Antibody side-chain swaps against a Sphingomonadaceae L-rhamnose mutarotase

The target was L-rhamnose mutarotase from Sphingomonadaceae, possibly a single domain of it.

Target sequence: MTNSKRLCLALDLRDDAAAIAEYDRIHAAGAVPAPVNANLRSAGIIDMEIWRVANRLVMICEVTETFDGFGQADHSNAEIRAWDVLTSSLQSPIDGADAVGWAEMRRVYNLADQA

Starting antibody Fv: VH: QVQLQESGAELVRPGASVKLSCKASGYTFTLSSMNWVKQRPGQGLEWIGNINPGGGTTNYNQKFKDKATLTVDKSSNTAYIQLSSPTSEDSAVYYCTRLFMNYAYWGQGTTLTVSA VL: DIQLTQSPALMSASPGEKVTMTCSASSSAGPIYWYQQKPRSSPKPWIYLDSLLNSGVPARFSGSGSGTSYSLTISSMEAEDAATYYCQQYQGGRMTFGGGTKLELK

The two are predicted to dock like this:
Amino acid sequence: MTNSKRLCLALDLRDDAAAIAEYDRIHAAGAVPAPVNANLRSAGIIDMEIWRVANRLVMICEVTETFDGFGQADHSNAEIRAWDVLTSSLQSPIDGADAVGWAEMRRVYNLADQA
Amino acid sequence: QVQLQESGAELVRPGASVKLSCKASGYTFTLSSMNWVKQRPGQGLEWIGNINPGGGTTNYNQKFKDKATLTVDKSSNTAYIQLSSPTSEDSAVYYCTRLFMNYAYWGQGTTLTVSA
Amino acid sequence: DIQLTQSPALMSASPGEKVTMTCSASSSAGPIYWYQQKPRSSPKPWIYLDSLLNSGVPARFSGSGSGTSYSLTISSMEAEDAATYYCQQYQGGRMTFGGGTKLELK
Repeated sequence: MTNSKRLCLALDLRDDAAAIAEYDRIHAAGAVPAPVNANLRSAGIIDMEIWRVANRLVMICEVTETFDGFGQADHSNAEIRAWDVLTSSLQSPIDGADAVGWAEMRRVYNLADQA
Repeated sequence: QVQLQESGAELVRPGASVKLSCKASGYTFTLSSMNWVKQRPGQGLEWIGNINPGGGTTNYNQKFKDKATLTVDKSSNTAYIQLSSPTSEDSAVYYCTRLFMNYAYWGQGTTLTVSA
Repeated sequence: DIQLTQSPALMSASPGEKVTMTCSASSSAGPIYWYQQKPRSSPKPWIYLDSLLNSGVPARFSGSGSGTSYSLTISSMEAEDAATYYCQQYQGGRMTFGGGTKLELK
């Protein structure tokens, strides 16, 4: 029995081929600094995938009850803060969303809810 | 379209318990803690505490531990702060605020006046 | 809890002057968030992750720092920058604010 929940978020990259290529490069397998990965786990993220088409990102993750969107993350580590600054410099808010960063997506359909 | 809509201004007599609300919309209420912040006229910002709606876990600033009680109603996506035995020192603007993925979201604030 | 001390508590600047205010932490802090607040208004998110500007914040603002020492800088003061600025941190599920720096137009 898990206390986990699915969280789906959306965000854009700057619509700039260099920014898109850089985002893919720094997230490639083995490229993300180990403290960044450890911080995600300590913040209550059990699993995370980021998907991209064109400049649109979708994050799909499973989170625990301890996840509170921010306050459990270890941002005292300078490498983690530098990573957040770097990734934020490549990103852009989605037009029409009121979020200034990752916007929570609304589930509009679930087959399991169908009779 | 994250919104934190706080309840309207309150005028209460000393000692009359008061409960202020913060209705959240545009996000999954149970996935981020709601913080409460006090600001007296002409003074700075003081963190009162927070509540994680998912499990009901609370953290309080020690200064407010015996003054404030934080609760949530998950069915209405509303966070509450109840102030016990209000005095003139409790007259302030009370804000609700959340941090999510490195961004802060604030309610508009509720002015509480405790009349002598 | 991490204590944040802002200096100076009050300062004045003429249009065009460079303004720097500081936020010192009792132990290693970060990320630091900065808010601008004008009279009769709620605090506005201004700078996040130590150094990134929120949407709509003029480019004359910058944030910097690490460890226990952080600052907000205005490269060239404008009349509309007169406000009180607060720094804030949020670690271990606990939030703290600095005491504020009130910036007045000279």

The site combined target strand residues K5 and L9, a loop running from E65 to H75, helix residues R81 and D84, and another loop carrying V100, W102 and E104. Numbering is sequential along each chain, with no antibody scheme applied. All complexes were modeled, so structures and binding outcomes alike are predictions rather than measurements. Each candidate was built on the best design so far, called the template, and compared with it.

1. Heavy-chain S32H with heavy-chain F100W came out far behind in the prediction. The histidine, like the serine, only grazed target D68. The tryptophan kept phenylalanine's contacts with target L9 and G69 and added F70, but neighboring heavy-chain M101 lost its backbone hydrogen bond to target G69. Extra bulk may have displaced the loop, though either swap could have been responsible.

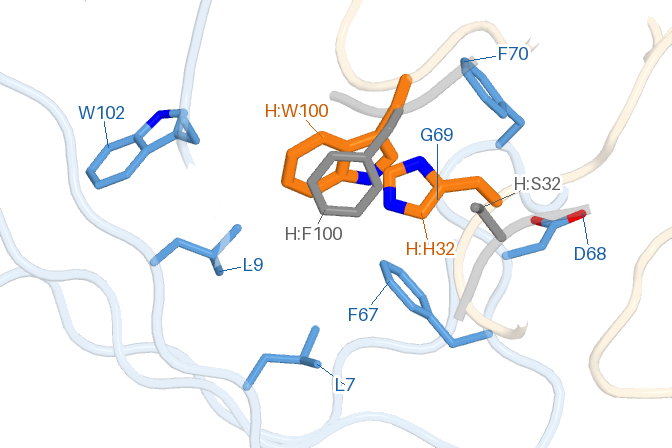
Heavy-chain S32H and F100W near target L9, D68, G69 and F70, with old side chains gray, new ones orange and target residues blue. The close-ups each come from a single predicted structure, whose polar contacts are dashed; a bond that most other predictions lack is treated as absent in the text.

2. Heavy-chain N102Y finished about level with the template and was not kept. Asparagine had rested against target F70, whereas tyrosine only brushed F70, D84 and V100. Elsewhere, heavy-chain R98 gained a salt bridge to target E104 and light-chain N54 met target V100, without a net benefit.

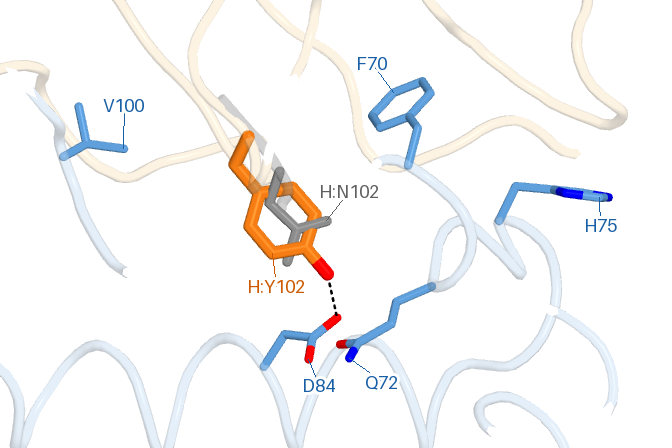
Heavy-chain N102Y beside target F70, D84 and V100.

3. With heavy-chain L31V, the prediction hardly moved. Leucine had lain against target K5; the shorter, branched valine instead met L7 and F67 and made a backbone hydrogen bond to G69. Either hydrophobic residue seemed acceptable, and leucine stayed.

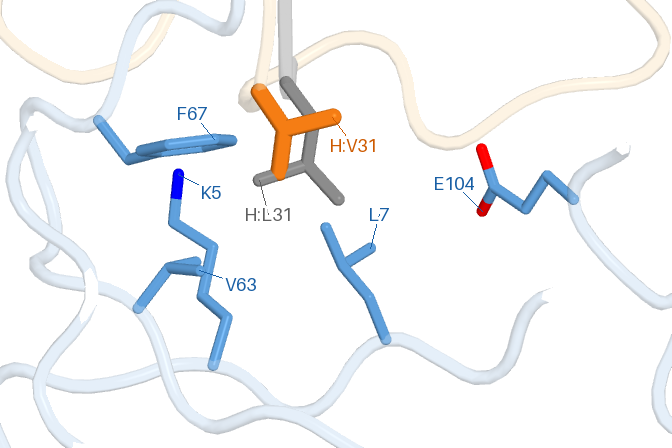
Heavy-chain L31V among target K5, L7 and F67.

4. Pairing heavy-chain S32L with light-chain Y33L put the candidate behind. The heavy-chain leucine only skimmed target D68 and G69, while the light-chain leucine lost the tyrosine's contact with target F70. Target G69 also lost its packing with heavy-chain F100 and its backbone bond to heavy-chain M101. Either swap could have carried the cost.

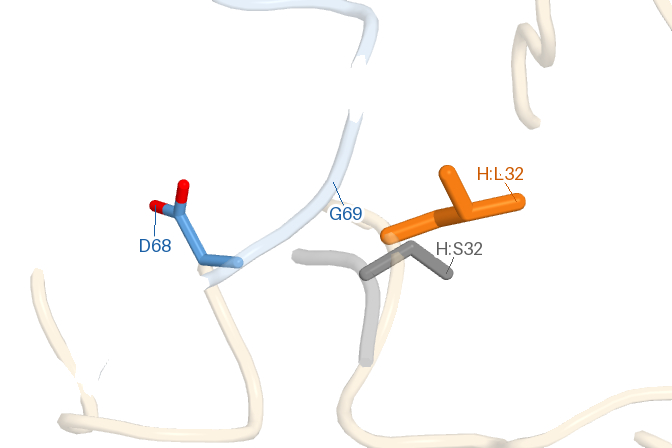
Heavy-chain S32L next to target D68 and G69.

5. Light-chain Y33L combined with light-chain Y90D also came out behind. Both tyrosines had contacted target F70, and light-chain Y90 had additionally touched target G71 and hydrogen-bonded to D68. Their replacements reached only target Q72. Removing two rings from around F70 plausibly hurt, as might placing a carboxylate near the acidic D68.

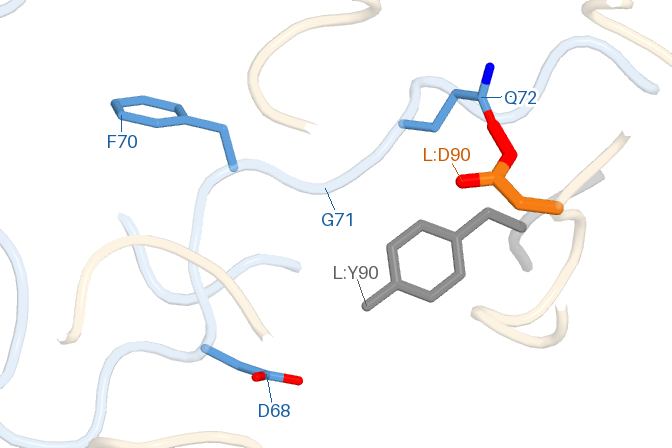
Light-chain Y90D with target D68, F70, G71 and Q72.

6. The candidate carrying heavy-chain F100Y and light-chain D50S fell behind the template. Tyrosine made only glancing contact with target L9, where phenylalanine had packed, and serine gave up aspartate's salt bridge to target R81. A hydrophobic contact and a charge pair suffered together, so this comparison could not separate them.

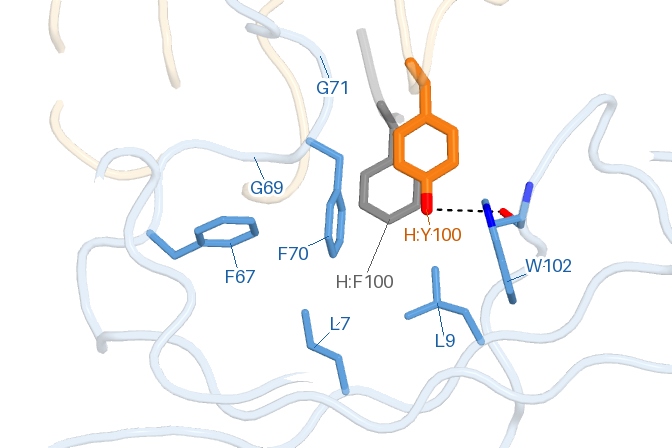
Heavy-chain F100Y near target L9, F70 and W102.

7. Heavy-chain F100Y alone came out behind in the prediction. The antibody shifted on the target, and the ring left target L9 and G69 for F70. Heavy-chain M101 lost its hold on the same two residues. One added hydroxyl was enough, suggesting that this largely nonpolar spot accommodated a longer, polar-tipped ring poorly.

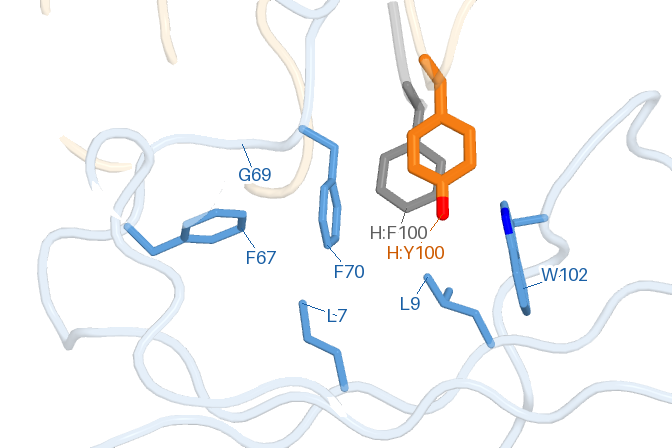
Heavy-chain F100Y with target L9, G69 and F70.

8. Light-chain G93Y roughly tied with the template and was dropped. Glycine had scarcely reached target G71 and Q72, while tyrosine settled against D68 and Q72. Light-chain Y90 lost its contact with target G71, however, so the new ring may simply have traded one contact for another.

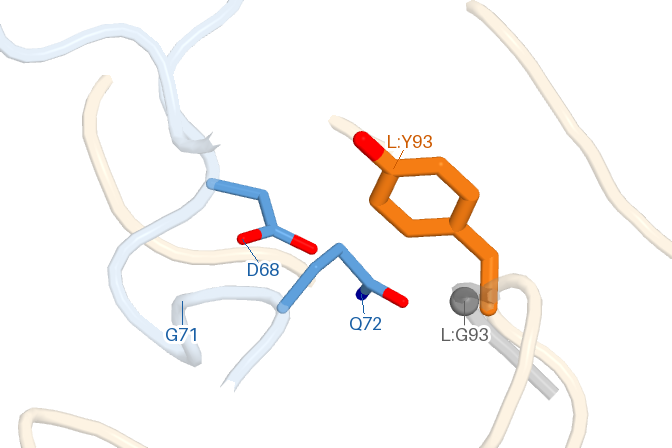
Light-chain G93Y beside target D68, G71 and Q72.

9. The prediction placed heavy-chain N52D behind. Asparagine had hydrogen-bonded to the backbone of target E65, but aspartate only grazed T66 and D68. Despite its similar shape, aspartate lacks the amide's hydrogen-bond donor, and its negative charge probably suited this acidic loop poorly.

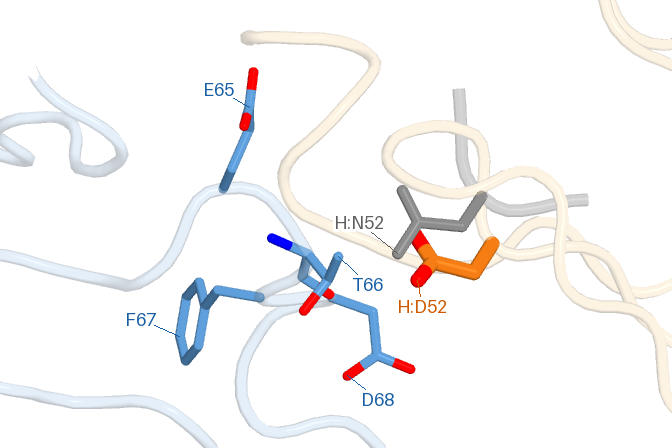
Heavy-chain N52D along target E65, T66, F67 and D68.

10. Heavy-chain M101S came out ahead and became the template. Methionine had packed against target L9 and W102, with a backbone bond to G69. Serine instead sat against target G101 and W102 and hydrogen-bonded to the W102 backbone. Heavy-chain L31 now bonded to the target G69 backbone and touched F67, while heavy-chain F100 added target F70. A small polar residue apparently let the surrounding loops seat better.

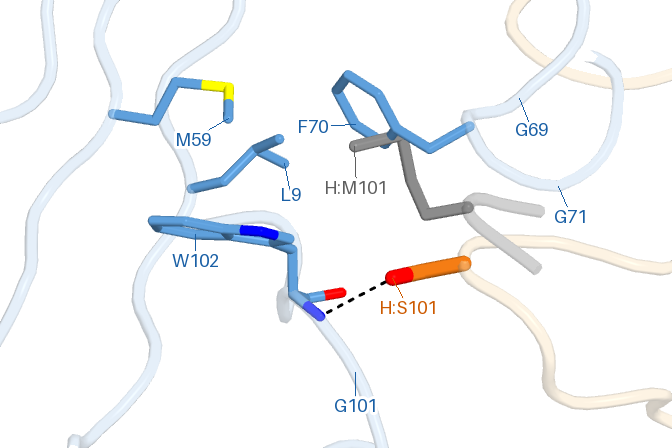
Heavy-chain M101S among target L9, G69, G101 and W102.

11. Adding heavy-chain S32D and S33K left the candidate far behind the new template. Heavy-chain S33 had held target D68 through backbone and side-chain hydrogen bonds, which lysine replaced with a salt bridge. The aspartate only brushed target G69, F70 and G71, and heavy-chain L31 and F100 both lost their contacts with target G69. The new charge pair apparently could not offset a disturbed loop fit, although neither swap was tested alone.

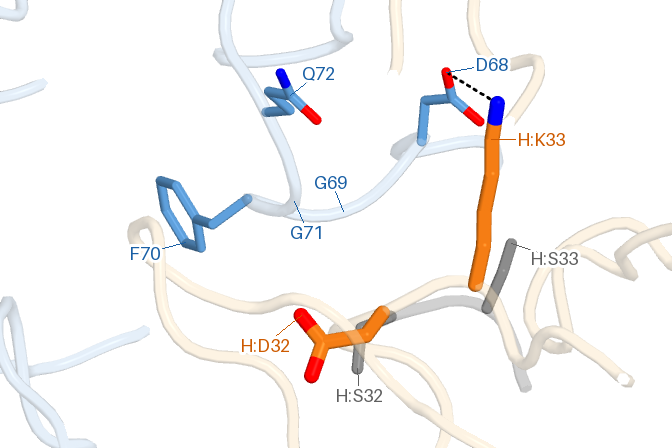
Heavy-chain S32D and S33K near target D68, G69, F70 and G71.

12. Heavy-chain G55I made no real difference to the prediction. Isoleucine leaned on target E65, which glycine had hardly reached, while heavy-chain Y103 lost contact with target V100. Hydrophobic bulk against a charged residue may have offered little, and glycine was retained.

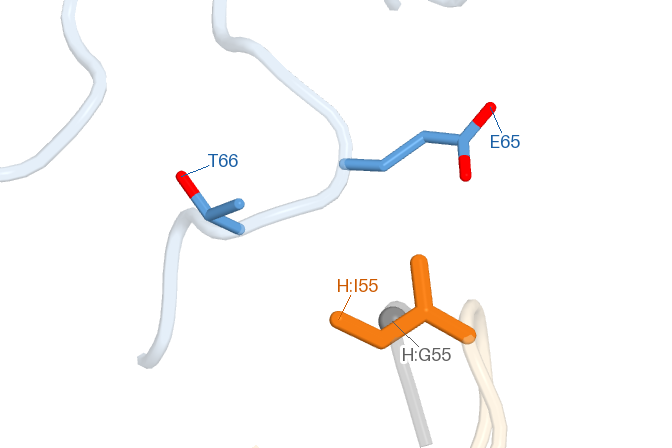
Heavy-chain G55I next to target E65 and T66.

13. Together, light-chain P31L and D50F came out about even, and neither was carried forward. Leucine contacted target H75 as proline had. Phenylalanine exchanged the salt bridge to target R81 for packing against R81 and V85, and hydrogen bonds appeared elsewhere, including one from light-chain Q91 to target D74. The salt bridge therefore looked replaceable in this setting.

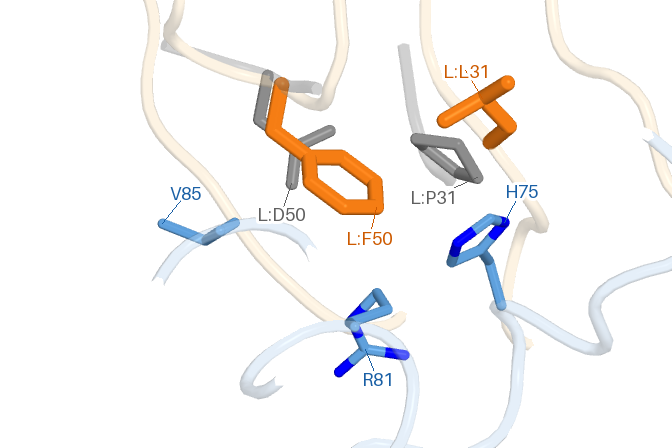
Light-chain P31L and D50F with target H75, R81 and V85.

14. Light-chain S55T moved ahead in the prediction and joined heavy-chain M101S in the template. Serine had only skimmed target P93 and V100; threonine packed against D98 and hydrogen-bonded to its backbone. The extra methyl group may have helped orient the hydroxyl. Heavy-chain S101 also gained a backbone bond to target G69, and light-chain Y70 met target R81.

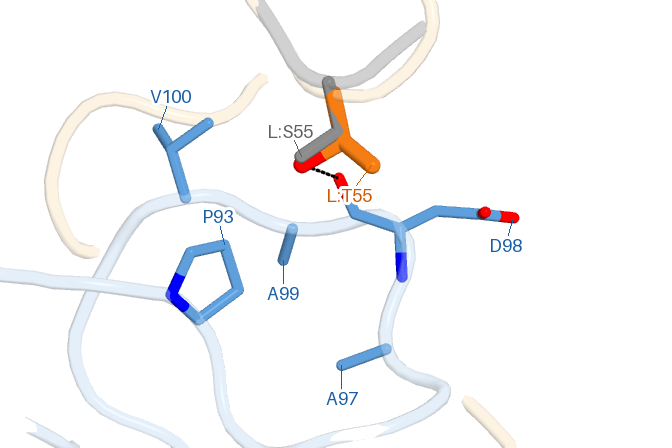
Light-chain S55T beside target P93, D98 and V100.

15. The light-chain L52F candidate ran level with that template and was set aside. Leucine had touched target S88, and phenylalanine spread along the helix over V85, S88 and S89. Light-chain Y70 meanwhile lost target R81, which perhaps canceled the benefit of wider coverage.

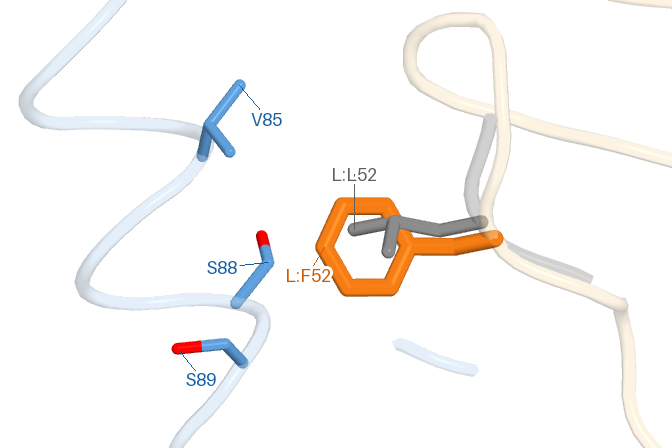
Light-chain L52F along target V85, S88 and S89.

16. Heavy-chain L99F with light-chain P31F came out ahead, and both swaps were kept. The light-chain phenylalanine preserved proline's contact with target H75 and extended to R81, D84 and V85. The heavy-chain phenylalanine found no consistent partner, where leucine had grazed target G69 and G71. Heavy-chain N52 gained a hydrogen bond to target D68, while heavy-chain S101 lost its bond to target G69. A ring spanning loop and helix was the more visible explanation, but no candidate isolated it.

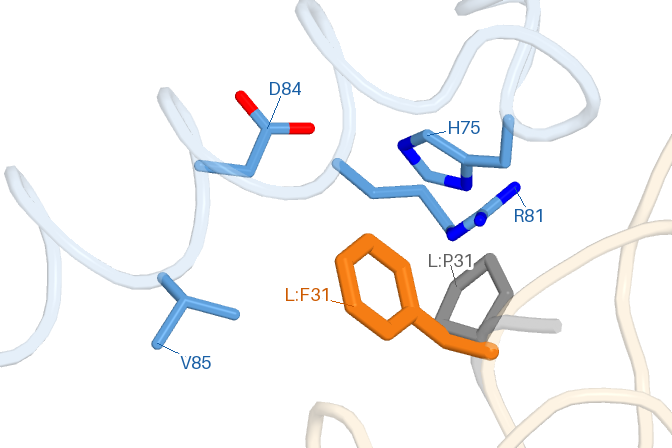
Light-chain P31F among target H75, R81, D84 and V85.

17. Light-chain G93K left the prediction essentially unchanged and was not adopted. Glycine had no stable target contact in this template, and lysine merely brushed target D68 without forming a salt bridge. A nearby opposite charge was apparently not enough.

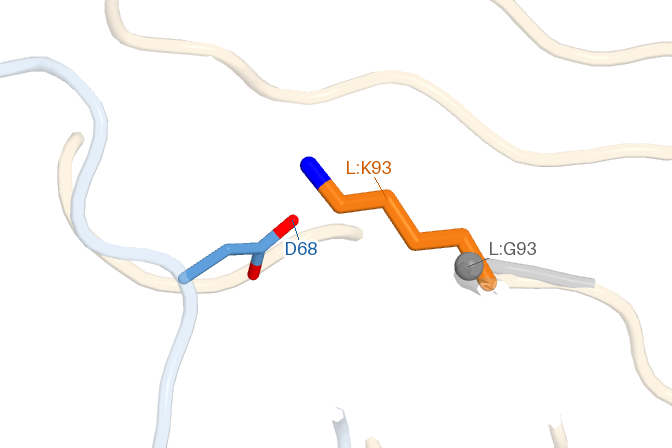
Light-chain G93K near target D68.

The best design was candidate 16, carrying heavy-chain L99F and M101S with light-chain P31F and S55T. It came out far ahead of the starting antibody in the prediction, with a confidently modeled interface.

Final sequences: VH: QVQLQESGAELVRPGASVKLSCKASGYTFTLSSMNWVKQRPGQGLEWIGNINPGGGTTNYNQKFKDKATLTVDKSSNTAYIQLSSPTSEDSAVYYCTRFFSNYAYWGQGTTLTVSA VL: DIQLTQSPALMSASPGEKVTMTCSASSSAGFIYWYQQKPRSSPKPWIYLDSLLNTGVPARFSGSGSGTSYSLTISSMEAEDAATYYCQQYQGGRMTFGGGTKLELK

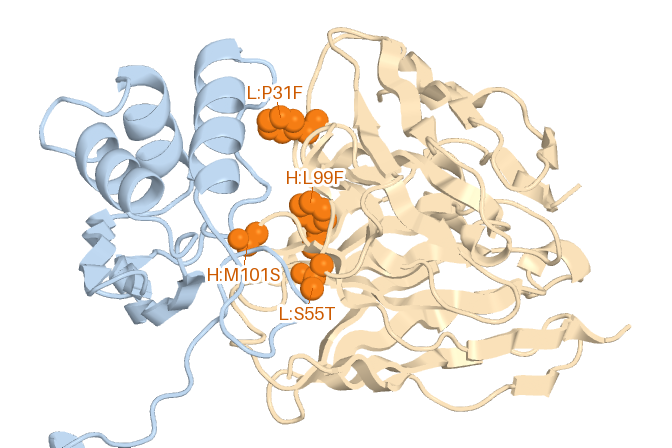
The whole final complex, with the target pale blue, the antibody pale orange and side chains that differ from the start as orange spheres.

The predictions favored a close heavy-chain fit around the target's strands and its D68 to F70 loop. That meant phenylalanine at heavy-chain 100 against target L9, G69 and F70, a small hydrogen-bonding serine at heavy-chain 101 against target W102, and leucine or valine at heavy-chain 31. Neutral polar residues at heavy-chain 33 and 52 held target D68. Heavy-chain T28 and T30 bonded to target E104 and K5, respectively, though neither was varied.

On the light chain, the predictions favored threonine at 55 for the target D98 backbone and, alongside heavy-chain F99, phenylalanine at light-chain 31 for target H75 and the helix. Paired swaps also suggested keeping the tyrosines at light-chain 33 and 90.

They disfavored tyrosine at heavy-chain 100 and aspartate at heavy-chain 52. Tryptophan at heavy-chain 100, lysine at heavy-chain 33 and larger residues at heavy-chain 32 also fell behind, though they were tested only in pairs. Extra bulk at heavy-chain 55 or 102, or at light-chain 52 or 93, brought no predicted gain.